The target is dCTP deaminase dUTPase, an enzyme of nucleotide metabolism. Its site runs from the end of a helix through a loop into a strand, with neighbouring strands and loops alongside. The binder is a helical miniprotein of 79 residues.

Target sequence: MILTGDAIYKRLGNSIIIDPFDFNKLNPNSYNLTLNNKLLVYNKQKLDMKINNDYHIVEIPEEGLLLEPGRIYLGRTNEYTETQNLVPMLEGRSSHGRLGLFVHVSAGFGDIGFRGYWTLELSCVQPIVIYPNIDICQIYYHTIIGEVLTKYQGKYQDSQDVITSQIYQELFSK

Starting binder: EKFNPEFFARQMSRFLKREGKDSGVDAEELGKLLVKLLEEGKSEEEIEKALRKFFKEQGGSEELFEEFMQYYRQIRENQ

This is the structural model for those sequences.
């Protein structure tokens, strides 16, 4: 079952943390999360799964930043989130998708116990100007059935900021 | 669903980390104090007095405290 916006609000500070929280960001079945002004962009066009790929920070100015197709941009939410006994989920917004701006969240199926800022994987079909602090995606919550034997303790737990791909750790640790 | 003082205190600590950065008010210690007060069953009046004293002792501004209490009341009253 999915929590309504009212159920999200009533659980705030009890089994749901969303910080900062803005009542006007509640939807009937979700909460809108906003885009932080920092993006990480890998330095090289050719990426290698076997290395820690170098990157630099690009800040989105108030007048907007032009994104180019053929690159991935790693953003994050402004909001920190936490849950207890719920599965958090992120979904893009249809209005952005209709402009060819795609927001993917590889950890969008959030495990119970995930806490932190969400890393957003931005790409575009054609050049598009984006702005800081826009409503970039939405979070919604599923109730669960059964007991959880292992909570999330993966490489992205307690995210403080945008995190680049850590796949190289898996390839070298085994 | 049963009230969770630690989760509530963490929500309030996040506010202080965000809005009270460089204020001198220790967000982690505030969270510990708030959990203690809630678990002891203190009244809302007693909690506010204790938190105001804590802010003052740490050098927090009255403006920051009033913003904190607005956020506290918004979240607390939905419990």
């Amino acid at each position: 079952m999915i929590l309504t916006g009212d159920a999200i609000y009533k659980r705030l500070g009890n089994s749901i943390i969303i910080d900062p929280f803005d009542f006007n960001k509640l939807n009937p079945n979700s909460y809108n999360l906003t885009l932080n002004n920092k993006l990480l962009v890998y330095n090289k066009q050719k990426l290698d799964m076997k290395i820690n790929n170098d990157y630099h920070i690009v800040e989105i100015p108030e007048e907007g930043l032009l994104l180019e197709p053929g690159r991935i941009y790693l953003g994050r939410t402004n909001e920190y989130t936490e849950t207890q006994n719920l599965v958090p989920m992120l979904e893009g917004r249809s209005s952005h998708g209709r402009l060819g701006l795609f927001v993917h969240v590889s950890a969008g199926f959030g495990d119970i116990g995930f806490r932190g800022y969400w890393t957003l994987e931005l790409s575009c079909v054609q050049p598009i100007v984006i702005y800081p602090n826009i409503d970039i995606c939405q979070i919604y919550y599923h109730t669960i059935i059964g007991e959880v034997l292992t909570k999330y303790q993966g490489k992205y737990q307690d995210s403080q900021d945008v995190i680049t791909s850590q796949i190289y750790q898996e390839l070298f640790s085994k | 669903e049963k009230f969770n003082p630690e989760f509530f205190a963490r929500q309030m600590s996040r506010f202080l980390k965000r809005e009270g950065k460089d204020s001198g008010v220790d967000a982690e210690e505030l969270g510990k104090l708030l959990v203690k007060l809630l678990e002891e069953g203190k009244s809302e009046e007693e909690i506010e007095k204790a938190l105001r004293k804590f802010f003052k002792e740490q050098g927090g501004s009255e403006e920051l405290f009033e913003e904190f209490m607005q956020y506290y009341r918004q979240i607390r009253e939905n419990q």

All structures and outcomes here are computed, not measured. Each mutant is compared with the parent sequence, meaning the best design up to that point.

## Mutant 1

Is E1Q/Q11N/I75L predicted to bind more tightly or more loosely than the parent sequence? Binder E1 forms a salt bridge with target R11, Q11 hydrogen-bonds to the backbone of target I18, and I75 rests on target L12.

Prediction: Neither; it is expected to bind about as well, and the parent sequence stays. Q1 gives up the salt bridge, the shorter N11 lies against target G13 and I17, and L75 still meets target L12. New polar contacts from binder R14 and Q74 may offset the losses.

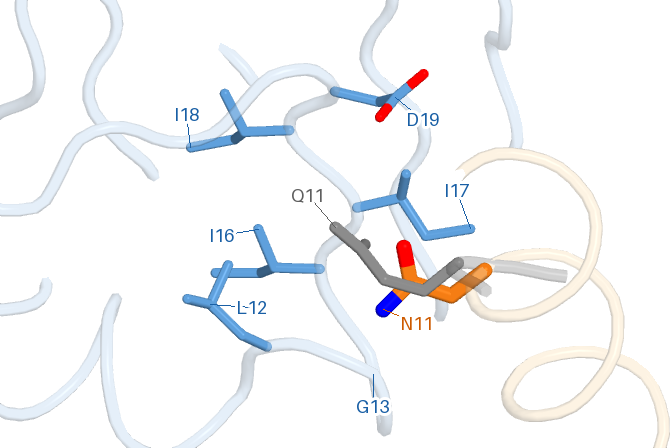
Q11N near target G13, I17 and I18, with the old side chain gray, the new one orange and target residues blue. Throughout, dashed lines are the polar contacts of just the one model drawn; some don't hold up in repeat predictions, and the text doesn't count them.

## Mutant 2

Suppose E1W/Q74I/I75D is introduced: what happens to predicted binding? Binder E1 pairs with target R11, while in helix 4, Q74 grazes target Y9, F21 and F23, and I75 contacts target L12.

Prediction: It probably weakens greatly. The model finds no reliable binding arrangement. Placing a charged aspartate against a leucine is a plausible cause, though the other mutations may contribute.

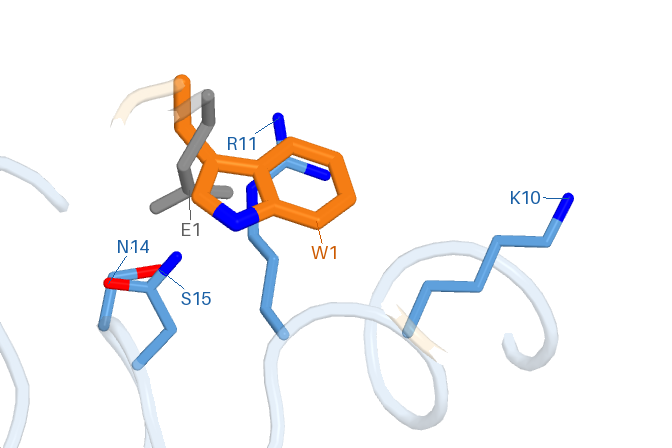
E1W beside target R11, N14 and S15.

## Mutant 3

Is K17I/E19N/D22E/Q74M expected to strengthen, weaken or preserve binding? Binder K17, E19 and D22 make no lasting contact, and Q74 only brushes the target's aromatic Y9, F21 and F23.

Prediction: It strengthens binding, and this becomes the parent sequence. M74 settles against target F21, while the other new residues stay clear of the target. A flexible, nonpolar methionine suits an aromatic surface, making it the likeliest contributor, although it is not tested alone.

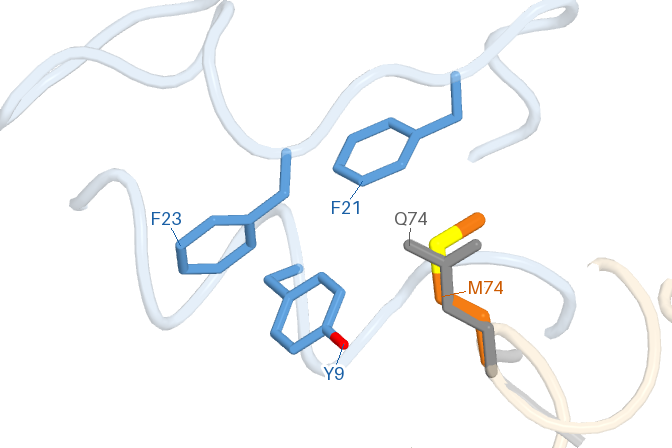
Q74M with target Y9, F21 and F23.

## Mutant 4

Is N4G/F7Y modelled as a stronger or weaker binder? Binder N4 hydrogen-bonds to target N14 and Q84. F7, in helix 1, nestles between target segments N14–I17 and E82–Q84.

Prediction: Much weaker, with no dependable pose. Tyrosine's hydroxyl may not fit the snug space around the ring, and glycine both removes a polar side chain and loosens the backbone.

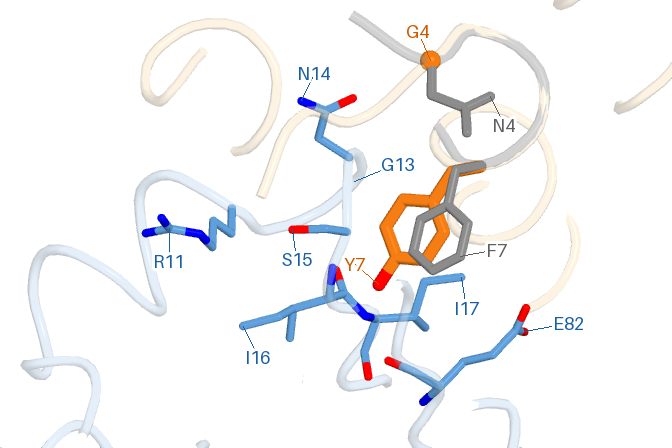
F7Y and N4G, laid onto the earlier design's pose, near target N14, I17 and E82.

## Mutant 5

Is Q11N/E63K/I75L expected to raise or lower binding? Binder Q11 touches target G13 and I17 and bonds to the target I18 backbone. E63 has no regular partner, and I75 sits on target L12.

Prediction: Raise it, most likely, so all three mutations are carried forward. N11 hydrogen-bonds to the backbone of target G13, L75 covers both target L12 and G13, and K63 makes no steady contact. A closer fit around the target loop may explain the gain. Q11N and I75L bring no net gain in mutant 1, so the accompanying mutations seem to matter.

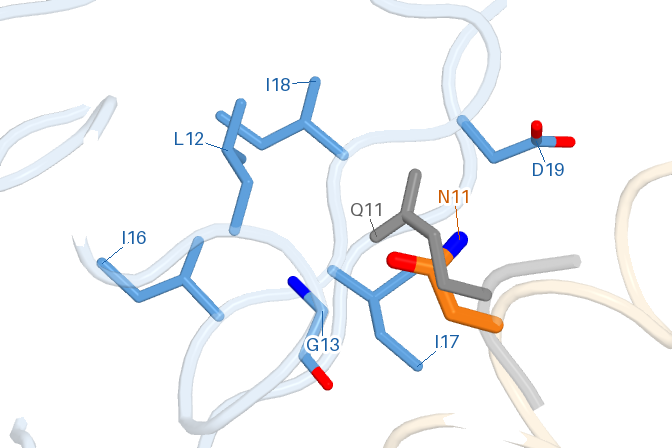
Q11N alongside target G13, I17 and I18.

## Mutant 6

Is E1M/F7P/F8Y/N78L predicted to hold the target more tightly or more loosely? Binder E1 now makes only glancing contact, F7 lies between the two target segments, F8 meets target G13, and N78 hydrogen-bonds to the backbone of target Y9.

Prediction: Far more loosely, and no convincing complex emerges. Proline removes the aromatic ring and may distort helix 1, while leucine lacks asparagine's hydrogen-bonding amide. Their effects cannot be separated from the rest.

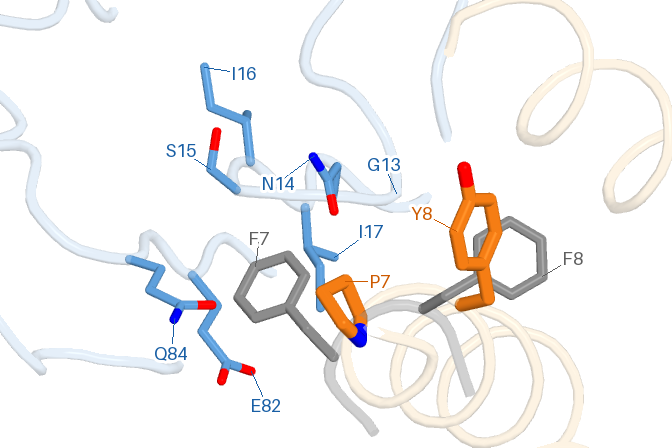
F7P and F8Y, laid onto the earlier design's pose, near target G13, I17 and Q84.

## Mutant 7

What happens with K2P/K21P? Both are binder loop positions: K2 skims target N14, and K21 has no steady partner.

Prediction: Binding probably weakens sharply. P2 gains a backbone hydrogen bond to target N14, but binder F7 loses touch with target I16 and T83, and R10 no longer packs against target E82. Binder R14 pairs with target E82 while approaching the like-charged target R115. The rigid prolines may shift how helix 1 sits.

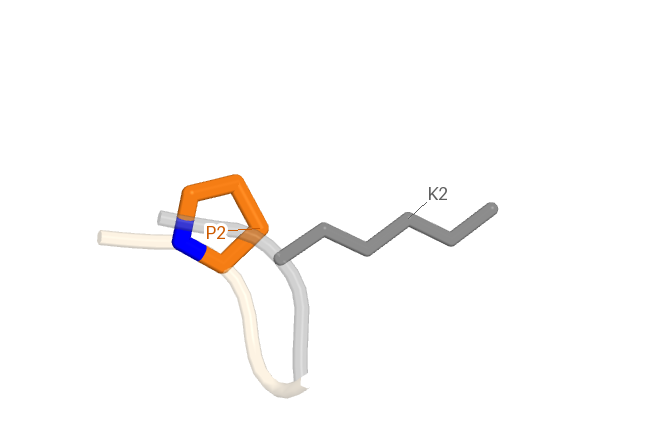
K2P, with no target residue close enough to be drawn.

## Mutant 8

What is the best estimate for F7L/N11V? Binder F7 spans target G13–I17 and E82–Q84, and N11 bonds to the target G13 backbone.

Prediction: Binding weakens greatly, with no trustworthy pose. Leucine is nonpolar but lacks the broad, flat ring, and valine's side chain cannot hydrogen-bond. Either loss could unseat helix 1.

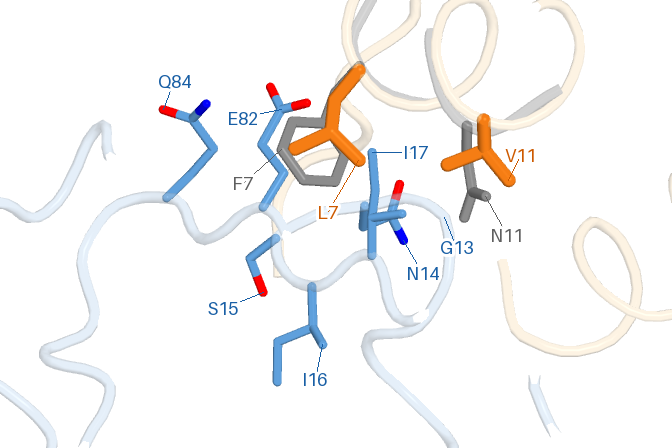
F7L and N11V near target G13, I17 and E82.

## Mutant 9

Is F7K/R14Q/Q79M computed to be stronger or weaker than the parent sequence? Besides F7 and its broad contact, this alters binder R14, which lies on target D19 and Y80 and hydrogen-bonds to target Y117, and Q79, which grazes target L12–N14.

Prediction: Far weaker; the model cannot place the binder with confidence. Lysine brings charge where a nonpolar ring sat, and glutamine lacks arginine's reach and charge, so both are plausible causes.

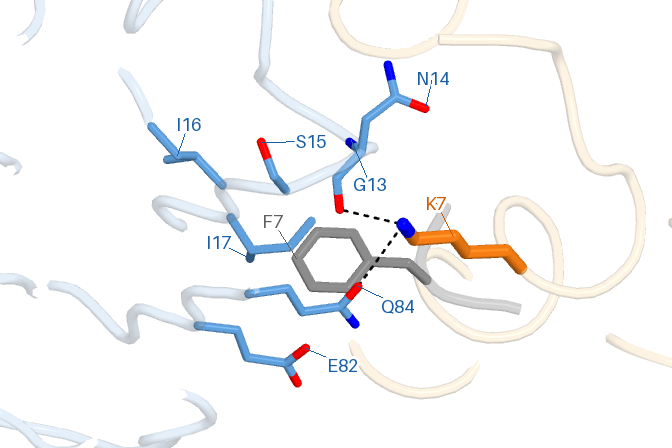
F7K among target N14, I17, E82 and Q84.

## Mutant 10

Should F7Y/Q79L raise or lower predicted binding? Binder F7 is enclosed by the target's loop and strands, while the terminal Q79 just reaches target L12–N14.

Prediction: Lower it, most likely by a lot, leaving no reliable pose. F7Y now fares badly with two different companions, which points to the added hydroxyl without proving it responsible.

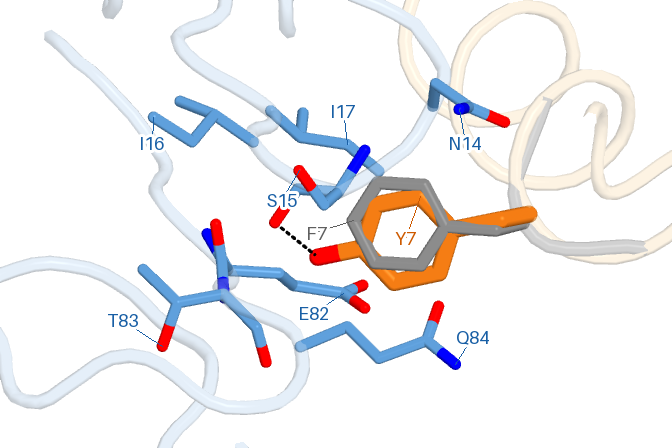
F7Y between target N14–I17 and E82–Q84.

## Mutant 11

Is E1L/N11Q/R18N/Y71R expected to bind more tightly or more loosely? Binder E1 brushes target R11, and N11 bonds to target G13. Target D19 forms a salt bridge with binder R18 and a hydrogen bond with binder Y71.

Prediction: Much more loosely. L1 rests on target R11, N18 hydrogen-bonds to target D19 and Y117, and R71 forms its own salt bridge with target D19. However, Q11 loses the bond to target G13, and binder L75 slips off that glycine. The new polar contacts apparently cannot make up for the disturbed fit.

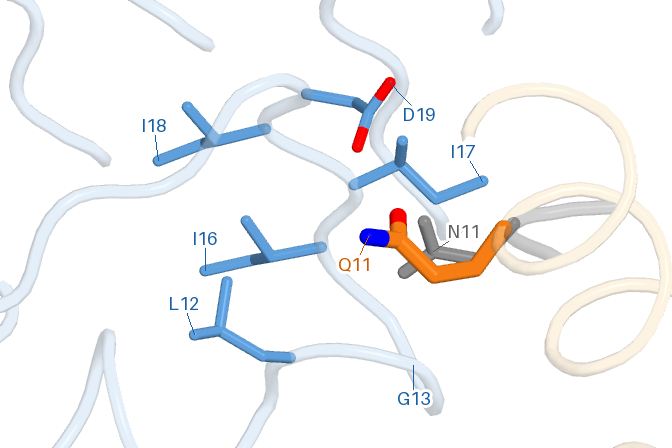
N11Q near target G13, I17 and I18.

## Mutant 12

Suppose the binder carries K2E/Y71N/Q79E: how does modelled binding respond? Its K2 and Q79 lightly touch the target loop around N14, and Y71 hydrogen-bonds to target D19.

Prediction: It probably weakens. E2 still skims target N14, while N71 and E79 have no steady contact. Asparagine seems too short to reach target D19, but the lost bond need not be the cause, since the mutant also adds negative charge at both ends.

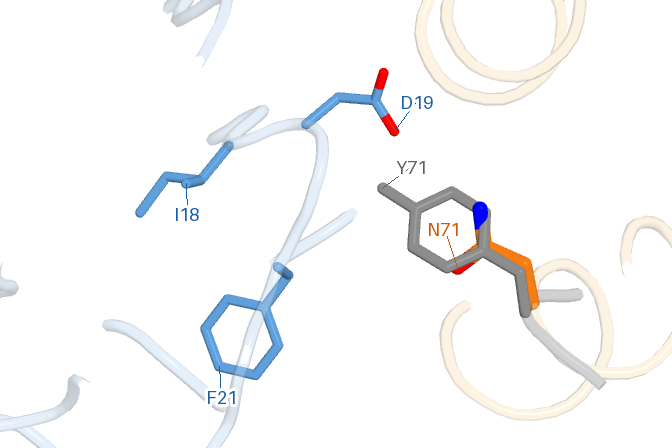
Y71N with target I18, D19 and F21.

## Mutant 13

Is K2Q/F3T predicted to strengthen, weaken or preserve binding? Both residues lie in the binder's opening loop and only graze target N14.

Prediction: It weakens binding greatly. Q2 and T3 still graze that residue, binder Q79 gains a hydrogen bond to it, and binder N11 stops packing against target G13. These small shifts do not explain so large a drop.

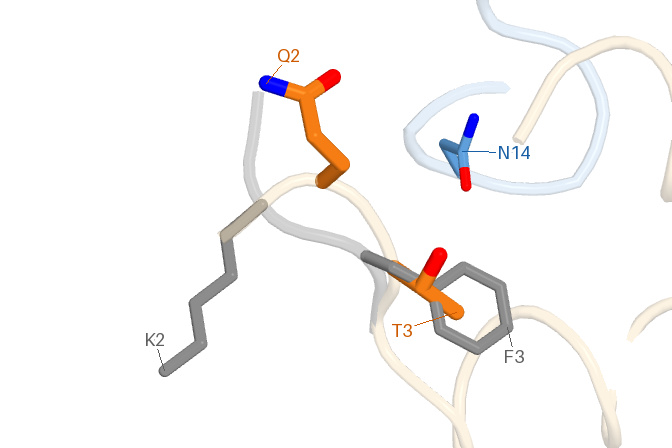
K2Q and F3T beside target N14.

## Mutant 14

Is E1Q/F3H/L75F expected to be a stronger or weaker binder? Binder E1 and F3 make faint contact around target N14, and L75 covers target L12 and G13.

Prediction: Weaker. Q1 hydrogen-bonds to target N14, and H3 has no lasting contact. F75 keeps target L12 but loses G13, and binder M74 leaves target Y9. The bulkier ring may displace helix 4, outweighing new polar contacts from binder R14 and N78.

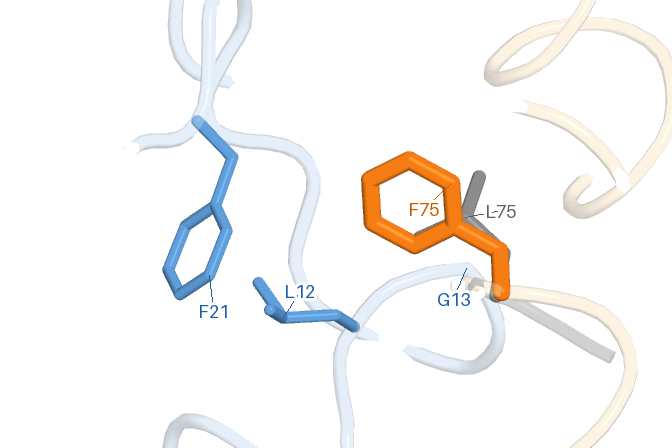
L75F near target L12, G13 and F21.

## Mutant 15

Relative to the parent sequence, does E1Q/Y71L raise or lower computed binding? Binder E1 brushes target R11, N14 and S15, and Y71 hydrogen-bonds to target D19.

Prediction: It most likely raises binding, and this becomes the parent sequence. Q1 remains peripheral and L71 has no steady target contact, so the contacts do not explain the gain. The tyrosine's bond appears dispensable, which suggests its loss alone does not account for mutant 12.

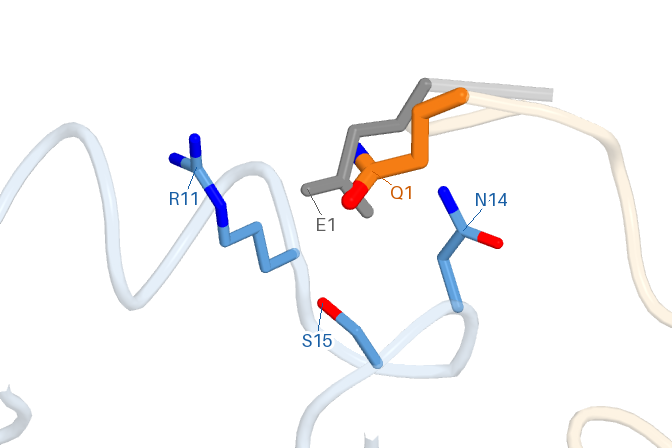
E1Q beside target R11, N14 and S15.

## Mutant 16

Is R14K/F15Y predicted to bind more tightly or more loosely? Binder R14 lies across target D19 and Y80 and bonds to target Y117, while F15 just reaches target D19.

Prediction: Far more loosely, with no credible pose. Lysine keeps the charge but lacks arginine's flat, hydrogen-bonding guanidinium group. That may be the problem, though the new tyrosine could also interfere.

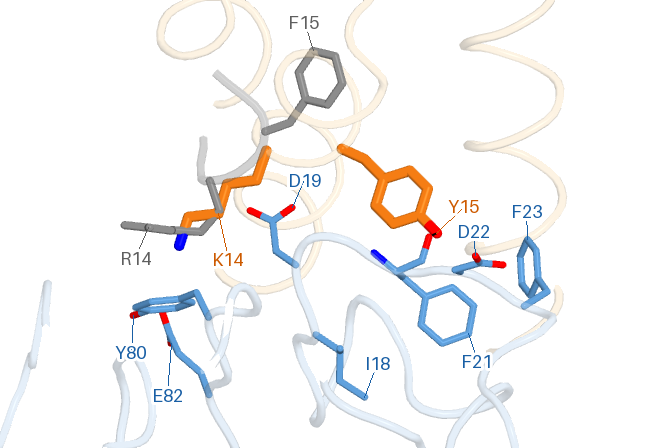
R14K and F15Y near target D19, F21 and Y80.

## What the target wants

The best design is mutant 15, which carries E1Q/Q11N/K17I/E19N/D22E/E63K/Y71L/Q74M/I75L. It is predicted to bind far better than the starting binder, with a confidently modelled interface.

Final binder: QKFNPEFFARNMSRFLIRNGKESGVDAEELGKLLVKLLEEGKSEEEIEKALRKFFKEQGGSEKLFEEFMQLYRMLRENQ

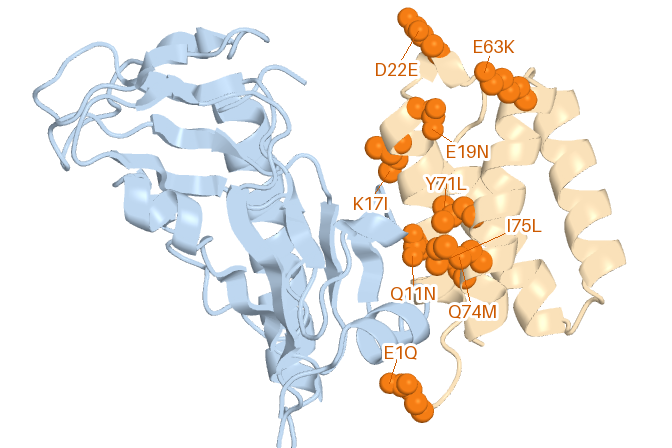
The whole final complex, with the target pale blue, the binder pale orange and side chains that differ from the start as orange spheres.

The predictions favor an interface led by binder helix 1, with phenylalanine at 7 between target G13–I17 and E82–Q84, and arginine at 14 against target D19, Y80 and Y117. Every mutant that replaces either loses its pose, though each carries other mutations too. At binder position 11, they favor a short amide that bonds to the target G13 backbone. Binder R10 and R18 pair with target E82 and D19, while F8 rests on target G13 and N4 bonds to target Q84.

On binder helix 4, the predictions favor methionine at 74 against target Y9 and F21, leucine at 75 over target L12 and G13, and asparagine at 78 bonding to the target Y9 backbone. Position 71 need not bond to the target.

They argue against an acidic or bulky aromatic residue at binder position 75, the paired loop prolines, and changes at binder positions 2 and 3, however slight their contacts look. Extra polar contacts do not appear to rescue a design whose packing around the target loop has been disturbed.